# Mutating a minibinder against a Deinococcus DUF2262 protein

Our target is a DUF2262 domain-containing protein from Deinococcus.

Target sequence: MALTFDDPVLGELTYDHEFEWWDGQTDLGGHPAELRVQAERDCPSDPAARRTLGAALTRLRETEGRVRAAVATRLLDLAEDWRDDEDDPEPLTIASVMARIVPTSVELTPDGGATLYYADGELFAGHIILAGVDASGHVTSAGIAG

Starting binder: SLKEERIKEIEAKLDEIAKKLVEKLNDTPEPNEEDIEEIRELIAAALATAEELEKKAKEYGIEPAPATQFLAKMIEHWGEEFEEEYGR

Folding the sequences together gives this model.
């Protein structure tokens, strides 16, 4: 039995009983993105949680470009280490990294922080980029998974 | 060519200023008055560099890299957002 609710900010969310989170959809940087909300099953009845999570999503949608730039700055040296002159003959820049990576999903945590996931634009052989963002919107970590 | 090298030099300058701006914005989510003024100076320097790039690119008939054009547009957005939040 599907458990769903509509939030004015978070949108339509569907509870995933296996993983115990809420699934939804959003957009980041002009791209459709998957939304995962790490919130309790009783989230529809928890106004404080909804305010915290809603504020976090609103902030991220407004600031994804700045998050992307911060991620690019943190990963530039690593991307340059992976660079193959045959595929990318010129040195990478924050401009080129920002232009190539694409946000694909976001996970919100109950404290108002988030993890953003980026497709790597072939910078890291198809690995997914993860960026940690705290409740104030500060990028605290960036790396690759896979 | 010397003209292509000049365009790349201006692009590198923009990228360097942008890196400082991004780091400052990320490191000071609640900027004080000194931070606000430093951020304004970085934005102004970046926008002046982007304007120089556009002018030289047109003069030389050389298109700047699409990624650099994207970065310049993002800096314009960040400047507008910053002044909306901290402008006087």

Every structure and binding effect we discuss is a computational prediction, not a measurement.

## M74E

We assess M74E, and the binder is predicted to outperform the starting design. In the binder's third helix, M74 lies against the target's G65, whereas the glutamate leans on the target's M98. The target's R66 and R68 are nearby, so a negative charge plausibly suits this spot, although no salt bridge appears in this model. This variant becomes the current lead.

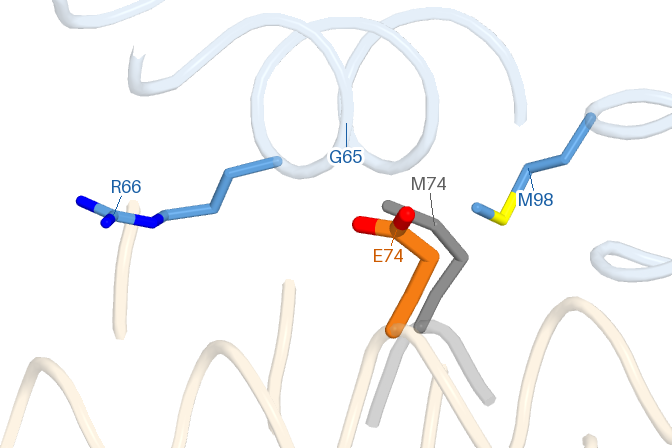
M74E with target residues G65, R66 and M98; in the close-ups, the old side chain is gray, the new one orange and the target's residues blue. Here and below, any dashes link polar atoms that lie close in one sampled model; the description keeps to bonds found in a majority of the models.

## L25F

Predicted binding under L25F is impaired. L25, in the binder's first helix, only grazes the target's R66 and H138. Phenylalanine settles against R66, but the binder's E23 loses touch with the target's T73. Perhaps the ring gains its contact by nudging the helix. We keep leucine.

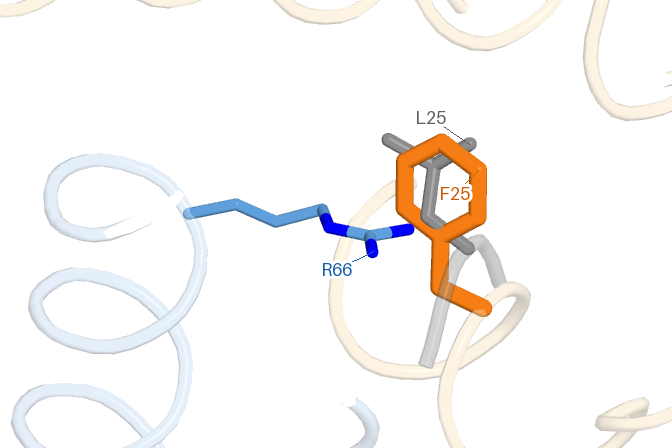
L25F with the target's R66.

## D15W

Taken on its own, D15W appears to strongly disfavor binding in the model. D15, in the first helix, rests against the target's T93 and I94 and hydrogen-bonds to the backbone of I94 and A95. With tryptophan, the binder has no reliable placement. A bulky ring cannot accept hydrogen bonds as a carboxylate does, so we probably lose an anchor. Aspartate stays.

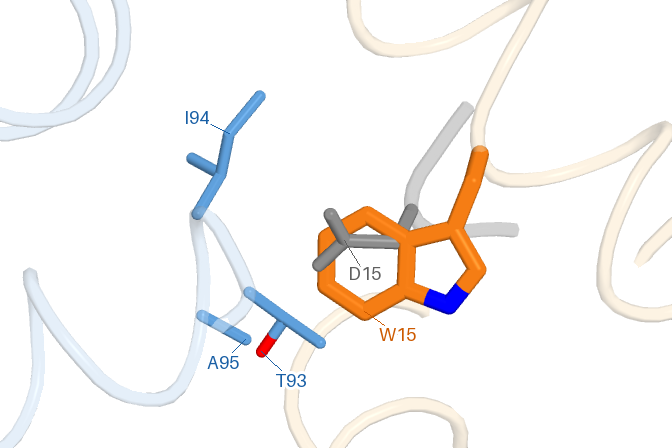
D15W with the target's T93, I94 and A95.

## V22D

For the complex, V22D is predicted to be a strongly affinity-reducing change. The binder's V22 covers A69 and A70 on a target helix, and with aspartate the model cannot settle on a binding mode. Alanine methyl groups offer nothing to compensate a charge removed from water, which likely explains the loss. We keep valine.

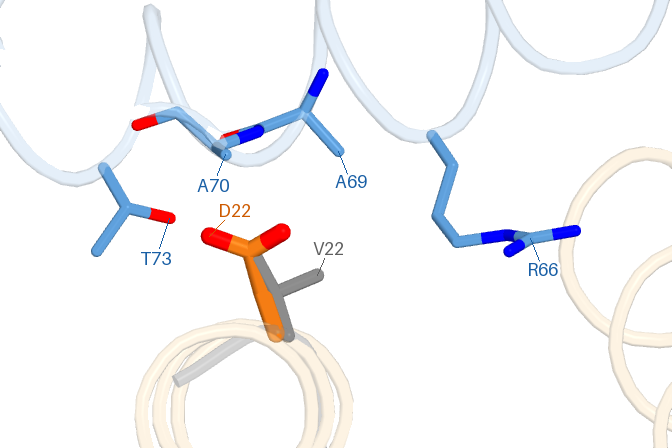
V22D laid onto the earlier design's pose, with the target's R66, A69, A70 and T73.

## K19Q, V22T and L71G

Now it is K19Q, V22T and L71G that we evaluate, and the result is a much looser predicted binder than the current lead. In the lead, K19 touches the target's T73, V22 its A69 and A70, and L71, from the third helix, its A95 and M98. The variant has no dependable pose. Threonine adds polarity at a nonpolar patch, and glycine removes a side chain and tends to destabilize helices, but we cannot apportion the blame. None of the mutations is kept.

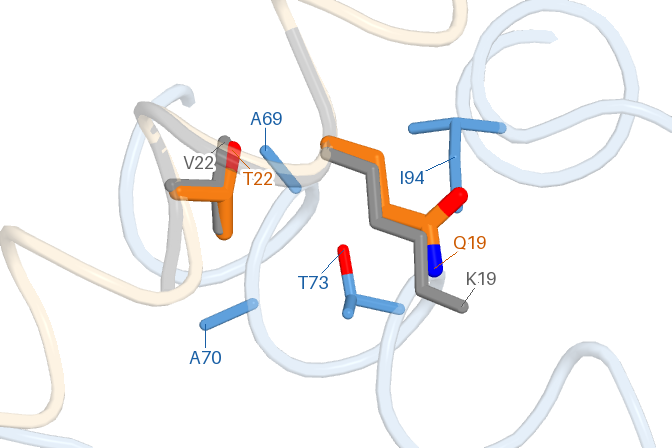
V22T and K19Q laid onto the earlier design's pose, with the target's A69, A70, T73 and I94.

## A67T

We assess A67T, and the binder is predicted to fall far short of the current lead. A67, in the third helix, sits against the target's A95. Threonine also reaches S96 and A99, and the binder's N26 picks up the target's A70. So extra contacts need not help. Threonine may fit this close approach poorly, and its branched side chain is less comfortable in a helix. Alanine remains.

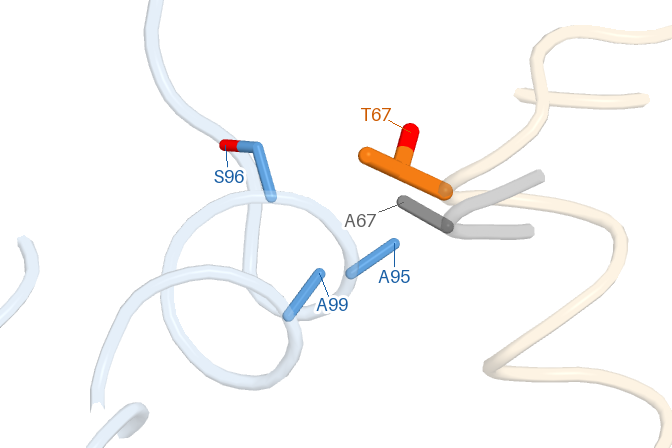
A67T with the target's A95, S96 and A99.

## E74R

Predicted binding under E74R is severely impaired. The binder's E74 leans on the target's M98, while arginine only skims G65 and M98. Elsewhere, the binder's V22, N26 and A67 gain contacts with the target's T73, A70 and S96, respectively, and its E23 leaves T73. Repulsion from the target's arginines would fit the order we have seen: glutamate, then methionine, then arginine. We stay with glutamate.

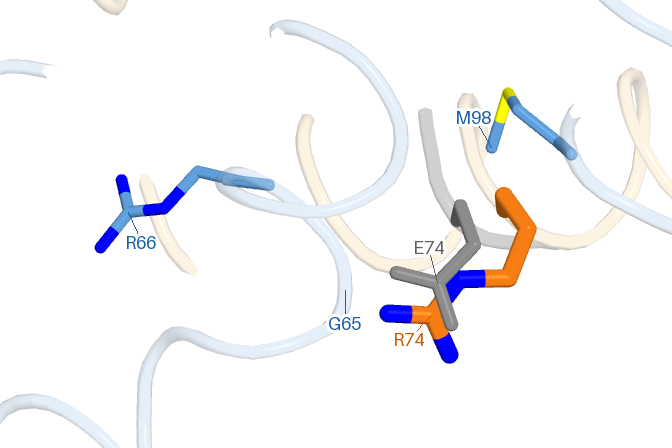
E74R with the target's G65, R66 and M98.

## N26S

Taken alone, N26S appears to disfavor binding in the prediction. N26, near the end of the first helix, lies against the target's loop residue V139 and hydrogen-bonds to its backbone. Serine loses this and merely brushes the target's A70. It is probably too short, and a new contact between the binder's F70 and the target's R68 does not compensate. We keep asparagine.

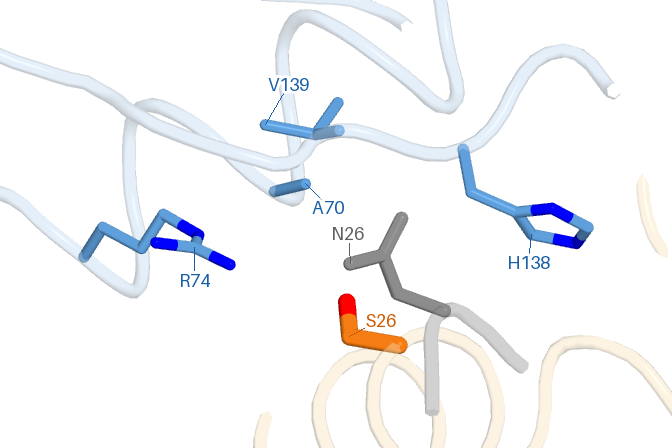
N26S with the target's A70, R74, H138 and V139.

## E81W

For the complex, E81W is predicted to be roughly affinity-neutral. E81, late in the third helix, has only a glancing contact with the target's E62, while tryptophan lies against R66. Aromatic rings can pair well with arginine, but here the contact brings no clear benefit. The lead is unchanged.

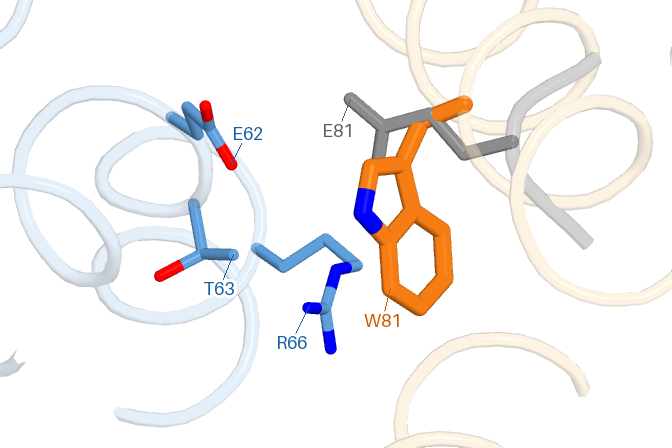
E81W with the target's E62, T63 and R66.

## A67W

Next it is A67W that we evaluate, and we get a far looser predicted binder. Tryptophan keeps alanine's contact with the target's A95 and adds T93, but the binder's L71 comes away from the target's M98. The ring may act as a wedge where the helices need to sit close. Again we keep alanine.

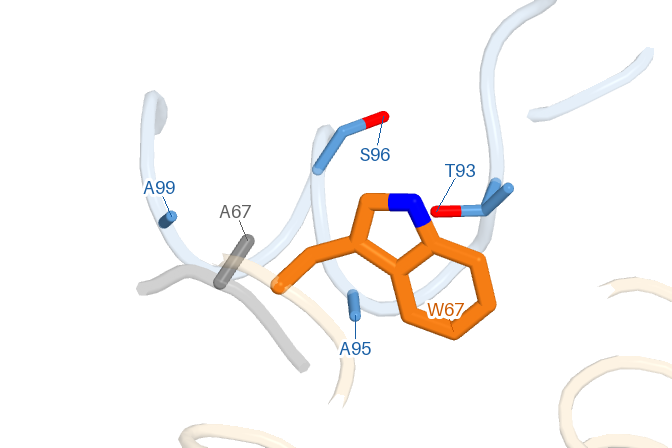
A67W with the target's T93, A95, S96 and A99.

## F70Q

We assess F70Q, and the binder is predicted to outperform the current lead. F70, in the third helix, rests on the target's M98. Glutamine has no lasting target contact, and the binder's L71 also lets go of M98. However, the binder's E74 now forms a salt bridge with the target's R68. Removing the ring may let this charge pair form, in exchange for nonpolar contact. This variant, carrying M74E and F70Q, becomes the current lead.

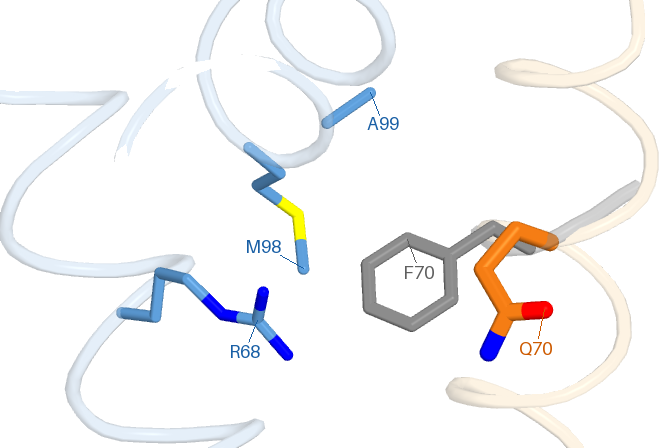
F70Q with the target's R68, M98 and A99.

## V22D, E74I and E81N

Predicted binding under V22D, E74I and E81N together is greatly impaired. In the lead, V22 covers the target's A69 and A70, E74 pairs with its R68, and E81 is just within reach of its E62. The variant cannot be placed with confidence. Isoleucine cannot make the salt bridge, but V22D was already very damaging alone, so we learn little about the other mutations. We discard the set.

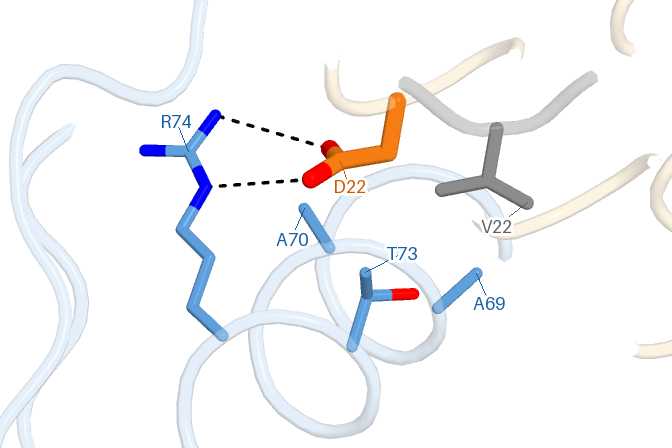
V22D with the target's A69, A70, T73 and R74.

## E76A

Taken on its own, E76A appears to be binding-neutral in the model. Position 76 belongs to the binder's third helix, yet neither glutamate nor alanine stays in contact with the target, which fits the lack of effect. The lead keeps glutamate.

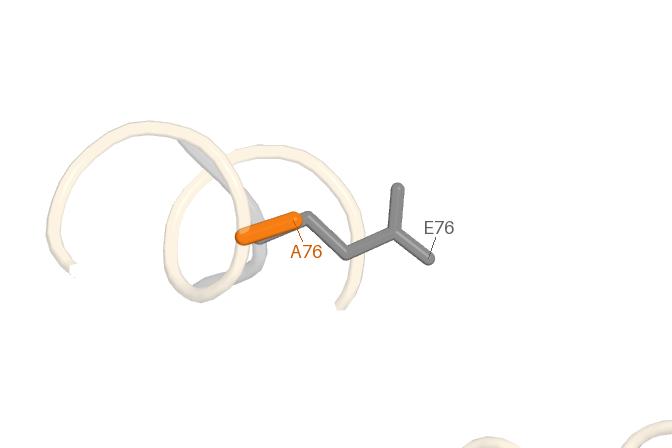
E76A, with no target residue close enough to be drawn.

## K8N, D15L and V22I

For the complex, combining K8N, D15L and V22I is predicted to reduce affinity sharply. All lie in the first helix, where K8 forms a salt bridge with the target's E90, D15 grips the backbone of I94 and A95, and V22 meets A69 and A70. No trustworthy pose emerges. Asparagine lacks the charge, leucine lacks hydrogen-bond acceptors in its side chain, and isoleucine adds bulk. Losing D15 would echo D15W, but no cause is isolated. The lead stands.

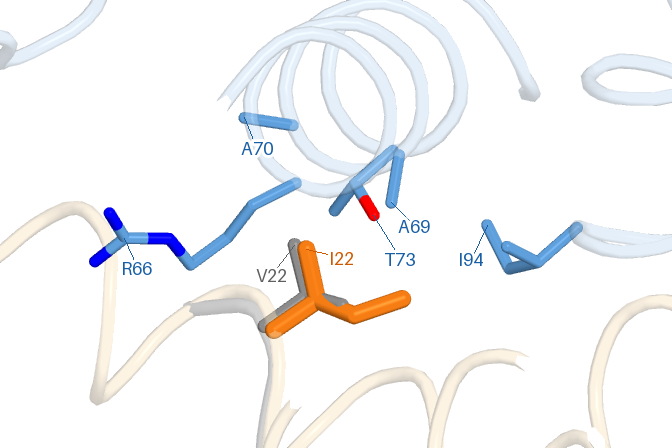
V22I laid onto the earlier design's pose, with the target's R66, A69, A70, T73 and I94.

## E23D, I43L and A67D

Here it is E23D, I43L and A67D that we evaluate, and the result is a looser predicted binder. Shortening E23, in the first helix, leaves only a faint contact with the target's T73. Position 43, in the second helix, has no steady partner on the target either way. D67 spreads from the target's A95 onto S96 and A99, as threonine did. That fits a preference for alanine, although the drop is smaller here and the mutations cannot be separated. We keep none.

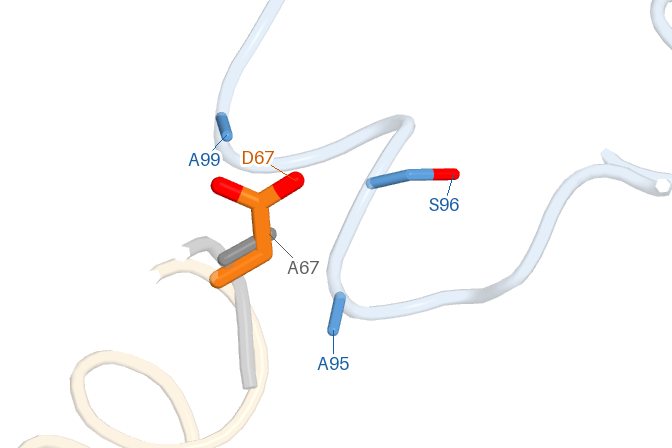
A67D with the target's A95, S96 and A99.

## L71K

We assess L71K, and the binder is predicted to badly underperform the current lead. The binder's L71 nestles against the target's A95, and with lysine the placement becomes uncertain. As at position 22, the likely problem is a charge forced against a nonpolar surface. Leucine stays.

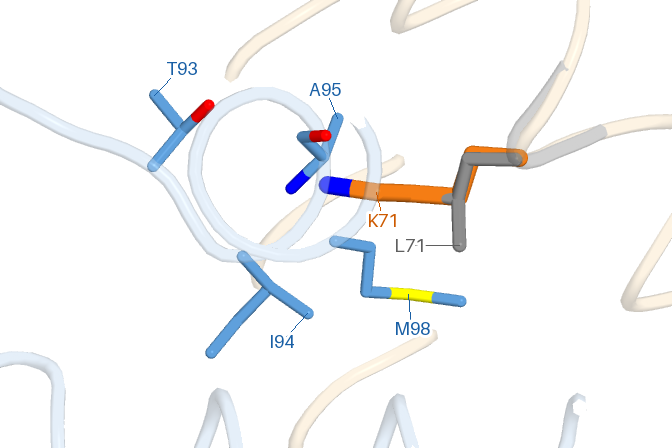
L71K laid onto the earlier design's pose, with the target's T93, I94, A95 and M98.

## R6E, E23I and H77K

Predicted binding under R6E, E23I and H77K is improved. Position 6, in the first helix, has no persistent target contact before or after. I23 takes over glutamate's contact with the target's T73, and K77, in the third helix, only grazes the target's E62, as histidine did. Isoleucine may suit threonine's methyl group, and lysine may feel E62's charge, but we cannot credit any one mutation.

Notice that the salt bridge from the binder's E74 to the target's R68 disappears, so a good prediction does not require it. All three mutations enter the current lead.

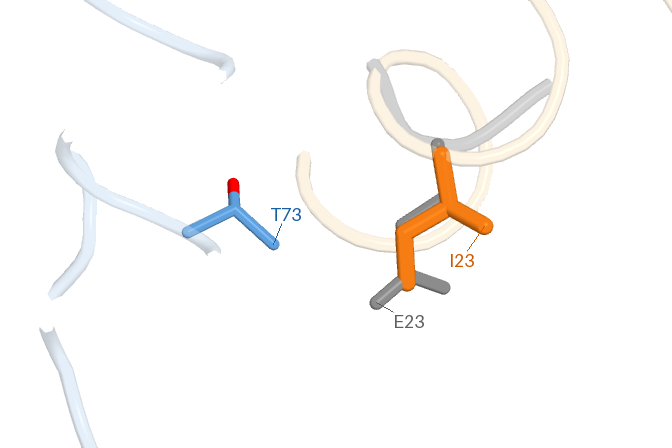
E23I with the target's T73.

## E54F

Taken alone, E54F appears to leave predicted binding about the same. Position 54 lies in the binder's second helix, and neither side chain engages the target steadily. The added ring has no partner there, and we keep glutamate.

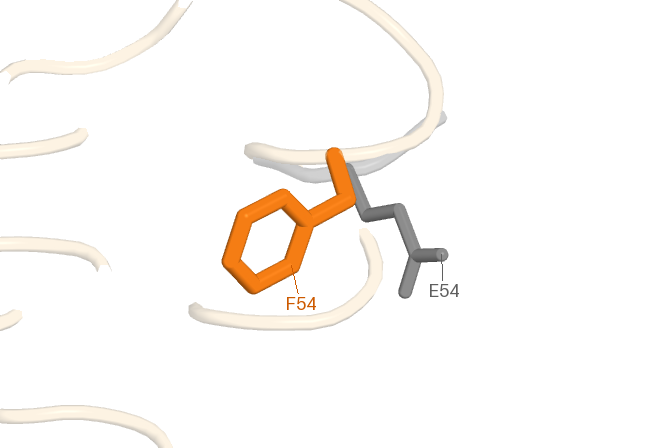
E54F, with no target residue close enough to be drawn.

## N26A

For the complex, N26A is predicted to be an affinity-reducing change. The binder's N26 now touches the target's A70 and V139 and still hydrogen-bonds to the V139 backbone. Alanine loses all of this. The binder's V22 gains the target's T73, and its E81 forms a salt bridge with the target's R66, but these do not make up the difference. As with serine, the reach and hydrogen bonding of the amide seem to be missed. Asparagine stays.

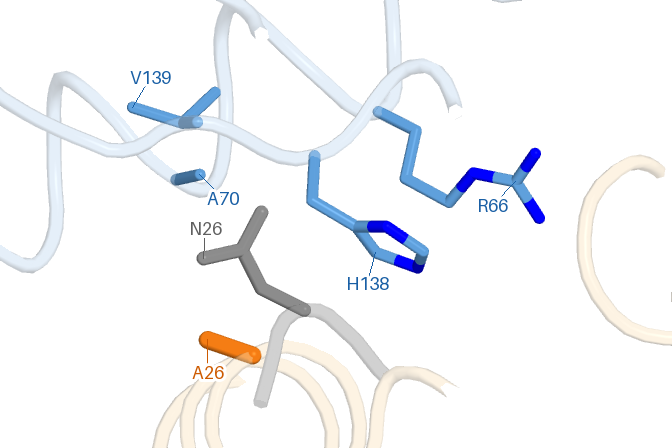
N26A with the target's R66, A70, H138 and V139.

## The final design

Our best design carries R6E, E23I, F70Q, M74E and H77K. It is predicted to bind far better than the starting design, with a confidently modelled interface.

Final binder: SLKEEEIKEIEAKLDEIAKKLVIKLNDTPEPNEEDIEEIRELIAAALATAEELEKKAKEYGIEPAPATQQLAKEIEKWGEEFEEEYGR

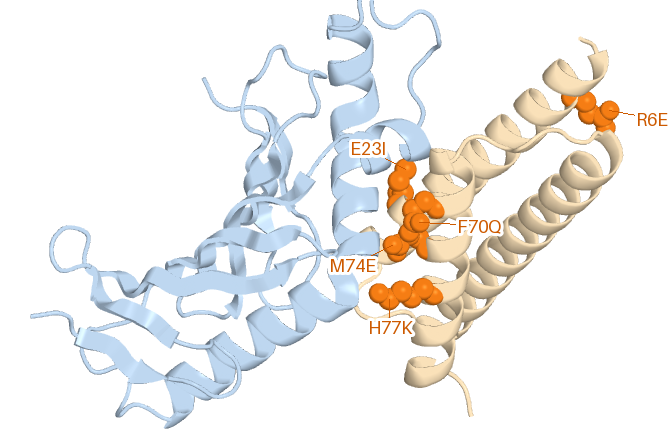
The whole final complex, with the target pale blue, the binder pale orange and the side chains that differ from the start as orange spheres.

## What this target wants from a binder

The predictions favor polar anchors at the target's loops and nonpolar side chains of modest size against its helices. On the binder's first helix, that means an aspartate at 15 for the backbone of the target's I94 and A95, an asparagine at 26 for the backbone of V139, and a valine at 22 over A69 and A70. The binder's K8 pairs with the target's E90 and its I23 meets T73, though neither is tested alone. Its L25 rests on the target's R66, and P29, in the following loop, on H138.

On the third helix, the predictions favor a small alanine at 67 and a nonpolar leucine at 71, both against the target's A95. The binder's W78 covers the target's G65, R66 and A69, but is never mutated. Near the target's R68, glutamate is preferred at binder position 74 and glutamine over phenylalanine at 70, even though neither holds a steady contact in the final model.

The predictions argue against aspartate at 22, positive charge at 71 or 74, extra bulk at 15, 25 or 67, and a shorter side chain at 26. The changes tried at 54, 76 and 81 make little difference. Above all, they favor side chains whose size and chemistry match the surface they face over those that simply touch more of it.